Side-chain substitutions in a minibinder against a DUF3077 domain-containing protein

The target is a DUF3077 domain-containing protein, represented by this sequence: MLKIVPDPPLLSTDSPHCLEDILVHAGEHLACALAVGQQAVLLHPDRHGQALVRTALHEMETARWRVEQALACVQVAH

The starting design is a 78-residue minibinder with this sequence: MSKWEKVIAEIDKKVEKIASRIKPEDMKAYEERKKFVKKLLEESSLDADSKAFVAAGFMMYGYVILAVNAILNESANQ

A model of the two together, with the target as the first chain:
């Protein structure tokens, strides 16, 4: 086995945008936004406004589930 | 720029950071989602804070799907 290419440098910044970290942070932001959004729904008197906000809440809940699913899949492969 | 337009722009910046890892067809789906959300909010009578929340919900879901697809594709290619 011949090794010609030198080792990569120690000070690479490529890892700050690791997809696992991105998904973890997205999940945390979604959890916070869900708590705030549930209170915002209670303050809306307009039925059409409530429907749009509830749909956005559902999108956020679904996104959290997709994050958890993807992270479990990747972590199992380790 | 309106509050909800700023929210979409902020999420676009997150997408730009991972754009090189996203398949062209997934990026196209994200752009179509963005177009739909802009039309929805332009036609909505919601107040500015509610429009921003709706933008956040729909666009964060779009972003999460891009990141999920990217991590699963990279995991499958290891």

All structures and effects on binding described here are computational predictions, and none has been measured.

The first variant takes the starting design as its template, the term used here for the best design so far. It combines Tyr63→Ser and Ala67→Asp in the binder's third helix, where the tyrosine rests against target Ile22 and the alanine against target Leu23. The predicted effect is strongly negative, and the template is retained. No reliable bound arrangement emerges, so the new contacts are unknown. Removing an aromatic ring and placing a charge beside these aliphatic residues could each disrupt a hydrophobic patch, but their contributions cannot be separated.

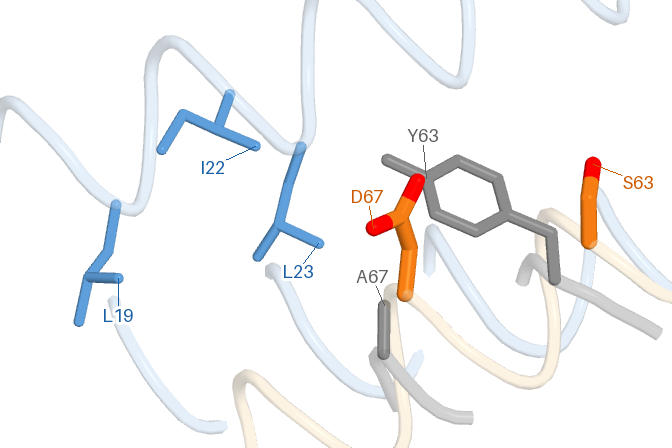
Tyr63→Ser and Ala67→Asp beside target Leu19, Ile22 and Leu23, with old side chains in gray, new ones in orange and target residues in blue. These views use one predicted model apiece and draw its polar contacts as dashes; the text follows the consensus of the predictions, so the two can differ.

Lys17→Tyr in the first helix is next paired with Val54→Phe in the third. The lysine only grazes target His17, whereas the valine sits against target Leu52 and Val53. The pair has a negative predicted effect and is set aside. Again the binder cannot be placed on the target with confidence. A phenyl ring may be too large for the space that valine fills, although the tyrosine could also be responsible.

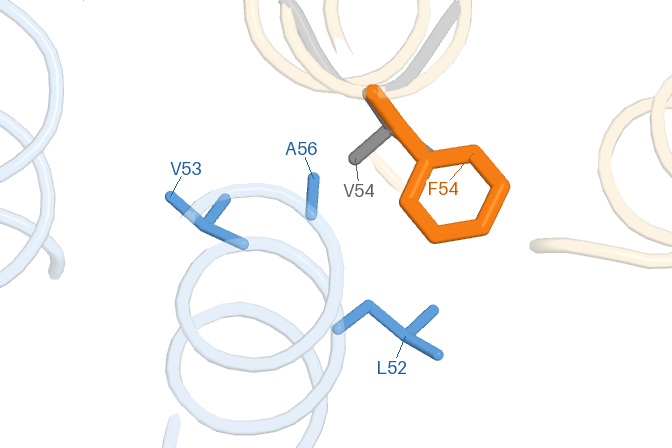
Val54→Phe with target Leu52, Val53 and Ala56.

Another variant carries Tyr61→Lys and Ser75→Leu, both in the third helix. Binder Tyr61 lies across target Glu59, Thr62 and Ala63, and binder Ser75 scarcely reaches target Val74. Here the predicted effect is positive, and both substitutions enter the template. The lysine keeps the tyrosine's neighbors and adds a salt bridge to target Glu59, while the leucine packs against target Val74. Elsewhere, binder Ile18 meets target Leu19. Charge pairing and added hydrophobic contact are both plausible sources of the gain, and neither is tested alone.

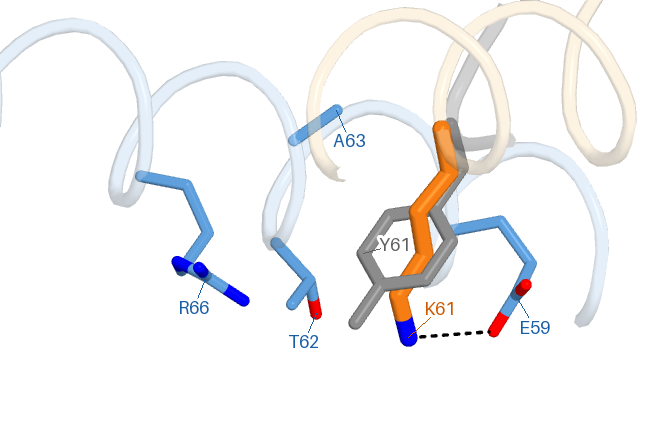
Tyr61→Lys with target Glu59, Thr62, Ala63 and Arg66.

Ile65→Asp alters a third-helix residue that makes only marginal contact with target Arg66. The substitution has a positive predicted effect and is carried forward. The aspartate forms a salt bridge with that arginine, and binder Met60 gains contact with target Leu30. At the same time, binder Lys61 loses its bridge to target Glu59, and binder Ile18 leaves target Leu19. A carboxylate probably suits the neighboring positive charge better than a hydrocarbon side chain with little to pack against.

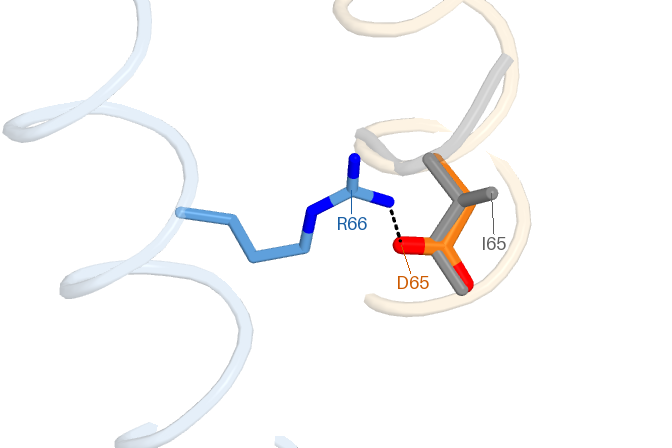
Ile65→Asp beside target Arg66.

Phe53→Tyr and Glu74→Tyr lie toward opposite ends of the third helix. The phenylalanine is surrounded by target Gly37, Val53, Ala56, Leu57 and Met60, while the glutamate just brushes target Leu19. Their combined predicted effect is negative, so neither is kept. Binder Tyr53 hydrogen-bonds to the backbone of target Ala33 and Gly37 but loses contact with target Ala56, and binder Tyr74 rests on target Pro16. Binder Met60 also parts from target Leu30. The new hydrogen bonds may not repay the cost of burying a hydroxyl in a nonpolar pocket, though the second substitution leaves this uncertain.

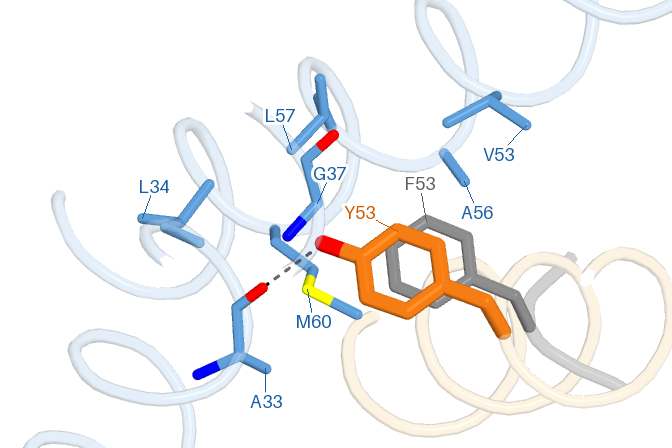
Phe53→Tyr among target Ala33, Gly37, Val53, Ala56, Leu57 and Met60.

In the first helix, Arg21→Leu replaces a residue that hydrogen-bonds to the backbone of target His17 and leans on target Leu19. The prediction is negative, and arginine stays. Leucine preserves the contact with target Leu19, but its side chain cannot donate a hydrogen bond. This suggests that the arginine's polar end contributes something that packing alone does not supply.

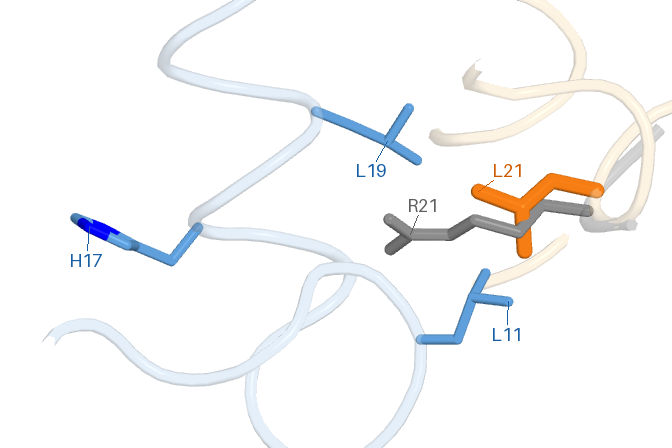
Arg21→Leu with target Leu11, His17 and Leu19.

Ala56→Phe enlarges a third-helix residue that lies barely within reach of target Met60. With a positive predicted effect, this variant becomes the template. The ring packs against target His29, Ala33 and Met60, and no contacts are lost elsewhere. It appears to occupy space that alanine leaves empty, covering more nonpolar surface without displacing its neighbors.

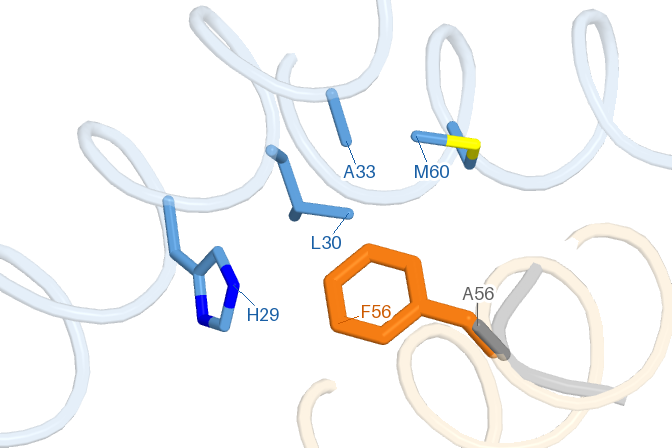
Ala56→Phe with target His29, Leu30, Ala33 and Met60.

Two alanines of the third helix change together in Ala67→Ser and Ala70→Leu. The former sits against target Leu23, and the latter has only a glancing contact with target Leu19. The predicted effect is negative, and both alanines remain. The new leucine does engage target Leu19, but the serine hardly touches target Ile22 and Leu23, and binder Leu75 loses contact with target Ala77. A polar group at binder position 67 may be a poor match for this patch, in keeping with the earlier aspartate variant, although neither case isolates that position.

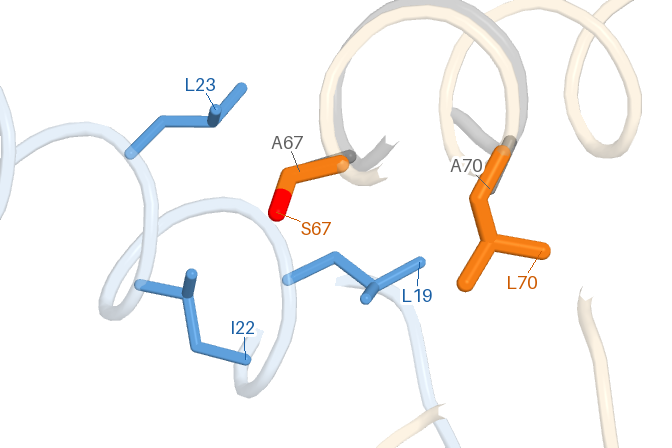
Ala67→Ser and Ala70→Leu with target Leu19, Ile22 and Leu23.

Ala67→Leu is then combined with the first-helix substitution Ile18→Val. In the template, the alanine contacts target Leu23 and the isoleucine contacts target Leu19. The predicted effect is roughly neutral, leaving the template as it is. Valine still reaches target Leu19, and leucine spans target Ile22 and Leu23, but binder Tyr63 loses target Ile22 and binder Ile71 loses target Val74. In this pairing, a larger nonpolar residue at position 67 seems to redistribute the packing without improving it.

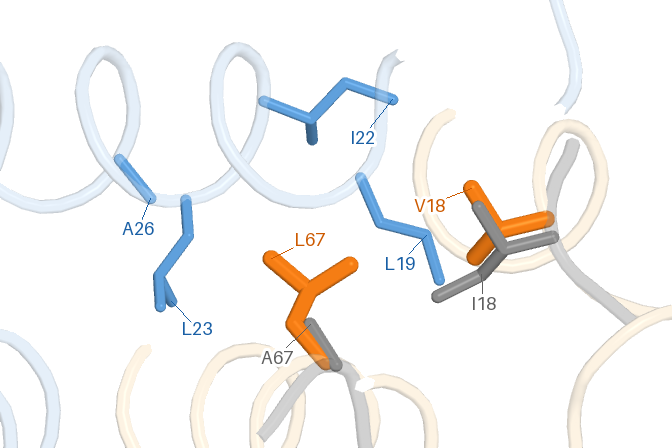
Ala67→Leu and Ile18→Val with target Leu19, Ile22, Leu23 and Ala26.

Met60→Tyr changes the third-helix residue that covers target Ala26 and Leu30. The prediction is essentially unchanged, and methionine is retained. Tyrosine keeps both contacts and also packs against and hydrogen-bonds to target His29. Binder Arg21 gains a hydrogen bond to the backbone of target Thr13, while binder Ala67 separates from target Leu23. The site appears to have room for a ring, with gains and losses that may offset one another.

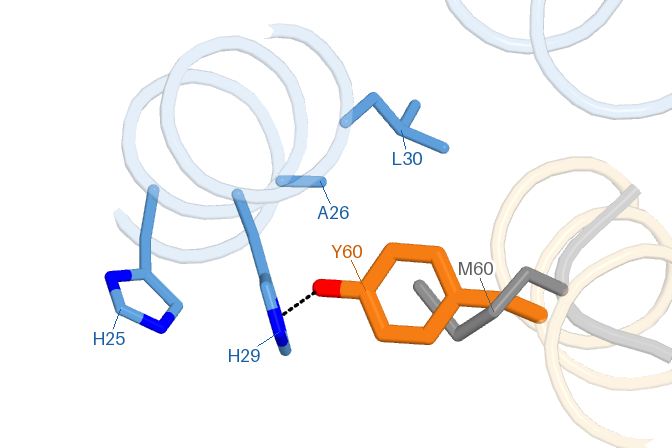
Met60→Tyr with target His25, Ala26, His29 and Leu30.

Further along the same helix, Val68→Asp replaces a side chain lodged among target Leu23, Arg66 and Ala70. Its predicted effect is negative, and it is not adopted. The aspartate retains these neighbors and forms a salt bridge with target Arg66, and binder Ser50 gains a hydrogen bond to target His44. Unlike position 65, this position also faces nonpolar residues, so stripping water from the carboxylate probably costs more than the salt bridge returns.

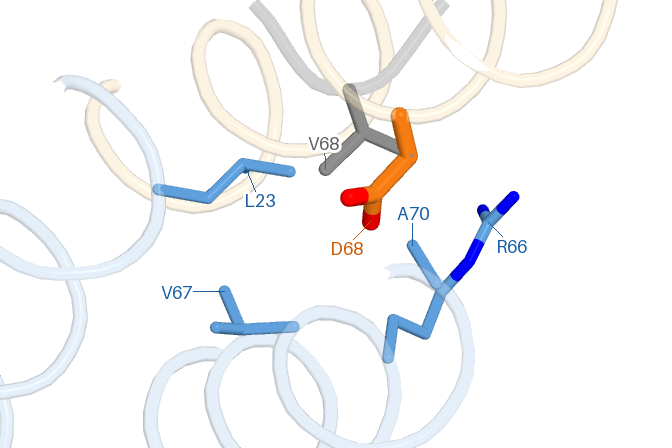
Val68→Asp with target Leu23, Arg66, Val67 and Ala70.

Met60→Ile returns to the binder methionine lying over target Ala26 and Leu30. This time the predicted effect is negative, and the template stands. Isoleucine keeps only the contact with target Leu30, and binder Ala67 again loses target Leu23. Because the tolerated tyrosine shares that second loss, the likelier cause is that the shorter, β-branched isoleucine fails to reach target Ala26.

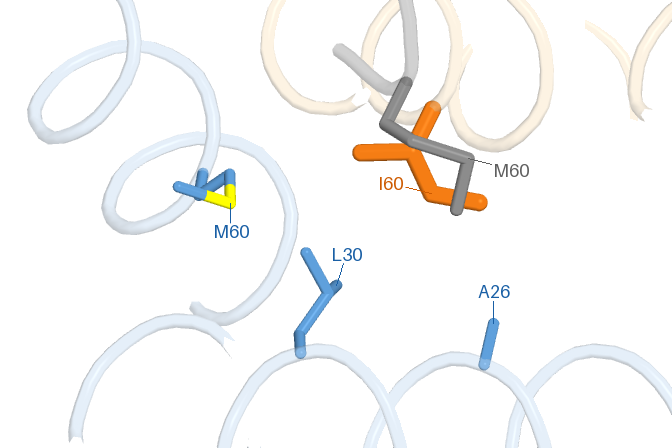
Met60→Ile in the binder, with target Ala26, Leu30 and Met60.

Val64→Leu lengthens a third-helix side chain in contact with target Ala63 and Val67. The computed effect on binding is negative, so valine is kept. Leucine holds target Val67 but exchanges target Ala63 for Ala26 and Leu30, both of which binder Met60 gives up. Binder Ala67 also loses target Leu23, although binder Val68 and Leu72 gain target Val67 and Ala70, respectively. The larger residue seems to compete with its neighbors for a surface that is already well covered.

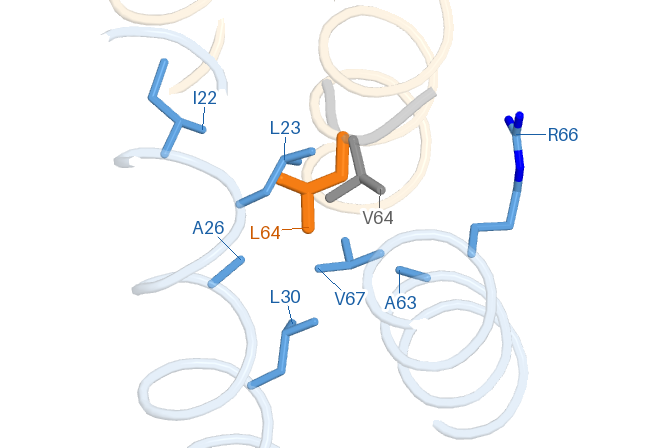
Val64→Leu among target residues including Ala26, Leu30, Ala63 and Val67.

Asp65→Trp replaces the third-helix aspartate that pairs with target Arg66. The predicted effect is negative, and the aspartate remains. The indole lies against target Thr62 and Arg66, and binder Lys61 recovers its salt bridge to target Glu59. However, the arginine loses both its salt bridge and a hydrogen bond from binder Asn69. Since aspartate outperforms both isoleucine and tryptophan, complementary charge appears to matter more here than nonpolar bulk.

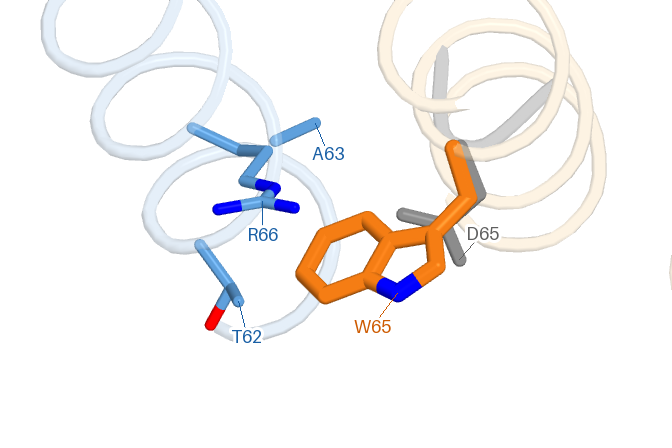
Asp65→Trp with target Thr62, Ala63 and Arg66.

Val68→Ala shortens the binder residue that sits among target Leu23, Arg66 and Ala70. Predicted binding is about the same, and the substitution is not taken up. Alanine touches only target Arg66, while new polar contacts appear elsewhere: binder Arg21 with the backbone of target Thr13, binder Ser45 with target His48, and binder Asp47 with target Arg47. Whether these distant changes compensate is unclear. The tolerance of alanine supports the inference that aspartate fares poorly here because of its charge.

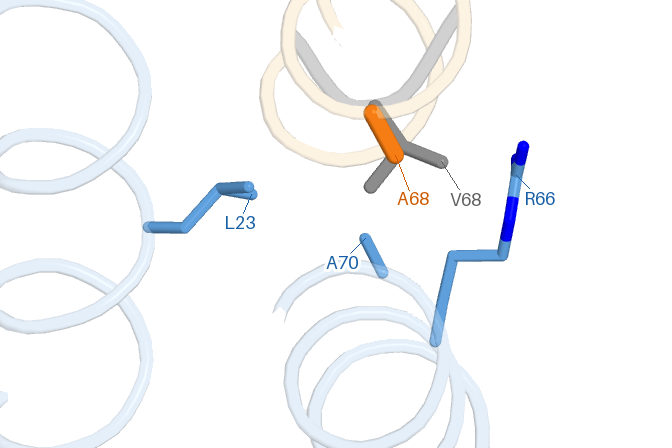
Val68→Ala with target Leu23, Arg66 and Ala70.

Near the end of the third helix, Leu72→Glu replaces a residue resting on target Cys73. The predicted effect is close to neutral, and leucine stays in the template. Glutamate trades that contact for a salt bridge with target Arg66. Binder Arg21 and Ser45 gain contacts with target Asp14 and His48, respectively, whereas binder Phe53 loses target Ala56 and binder Ile71 loses target Glu20 and Val74. The added interactions may simply balance the lost packing.

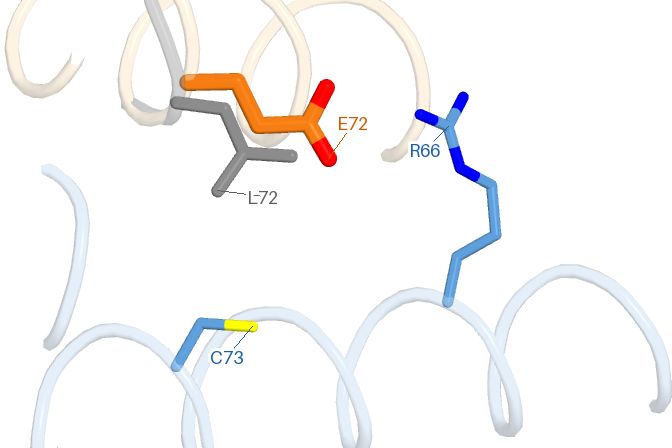
Leu72→Glu with target Arg66 and Cys73.

Tyr63→Glu and Glu74→Lys alter the charges along the third helix, where the tyrosine contacts target Ile22 and the original glutamate only skims target Leu19. Together they have a negative predicted effect and are discarded. Binder Glu63 still meets target Ile22, and binder Lys74 barely reaches target Pro16. Nearby packing shifts, with binder Ile18, Ala70 and Leu75 gaining contacts as binder Ile71 and Leu72 lose target Val74 and Cys73, respectively. The contacts do not settle the cause, but a carboxylate is plausibly a poorer partner for isoleucine than an aromatic ring.

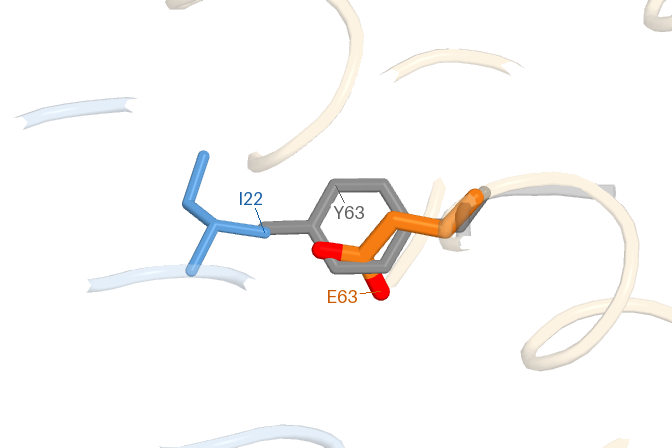
Tyr63→Glu beside target Ile22.

The best design overall carries Ala56→Phe, Tyr61→Lys, Ile65→Asp and Ser75→Leu. Relative to the starting design, their predicted effect is strongly positive, and the interface is modelled with confidence.

Its sequence is: MSKWEKVIAEIDKKVEKIASRIKPEDMKAYEERKKFVKKLLEESSLDADSKAFVAFGFMMKGYVDLAVNAILNELANQ

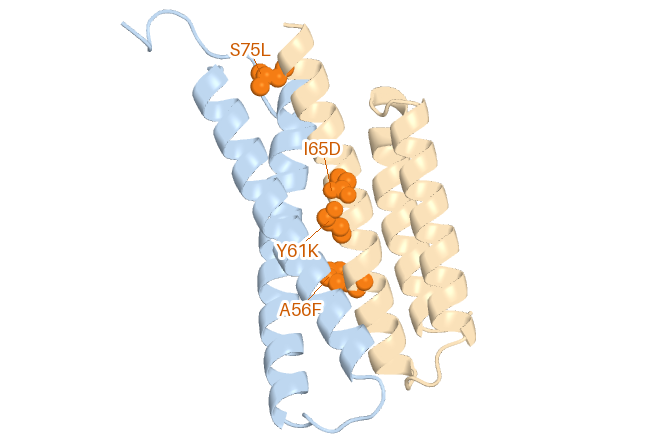
The whole final complex, with the target in pale blue, the binder in pale orange and the side chains that differ from the start as orange spheres.

The predictions favor a binder whose third helix presents a long, mostly nonpolar face to the target's helices. At one end, binder Phe53 fills the pocket around target Gly37 and Leu57, and binder Phe56 covers target His29, Ala33 and Met60, supported by binder Leu40, Leu46, Val54 and Phe58. In the middle, binder position 60 suits a side chain that reaches target Ala26, such as methionine or tyrosine, and position 64 suits the compact valine. Binder Ile71, Leu72 and Leu75 extend the packing to the other end. Paired substitutions suggest, less firmly, an aromatic residue at binder position 63 and a nonpolar one at 67.

Beside this face, the predictions favor aspartate at binder position 65, which engages target Arg66 together with binder Asn69, and arginine at position 21 to bond with the target backbone. Binder Arg33 pairs with target Glu59, while binder Lys61 packs beside that glutamate without a salt bridge in the final model. The binder changes to avoid are aspartate at 68, isoleucine at 60, leucine at 64 or 21 and a bulky hydrophobe at 65, and possibly a hydroxyl at 53 or a ring at 54. An added salt bridge or a larger side chain is not enough in itself, and appears to help when the charge stays clear of the nonpolar face or the bulk fills unoccupied space.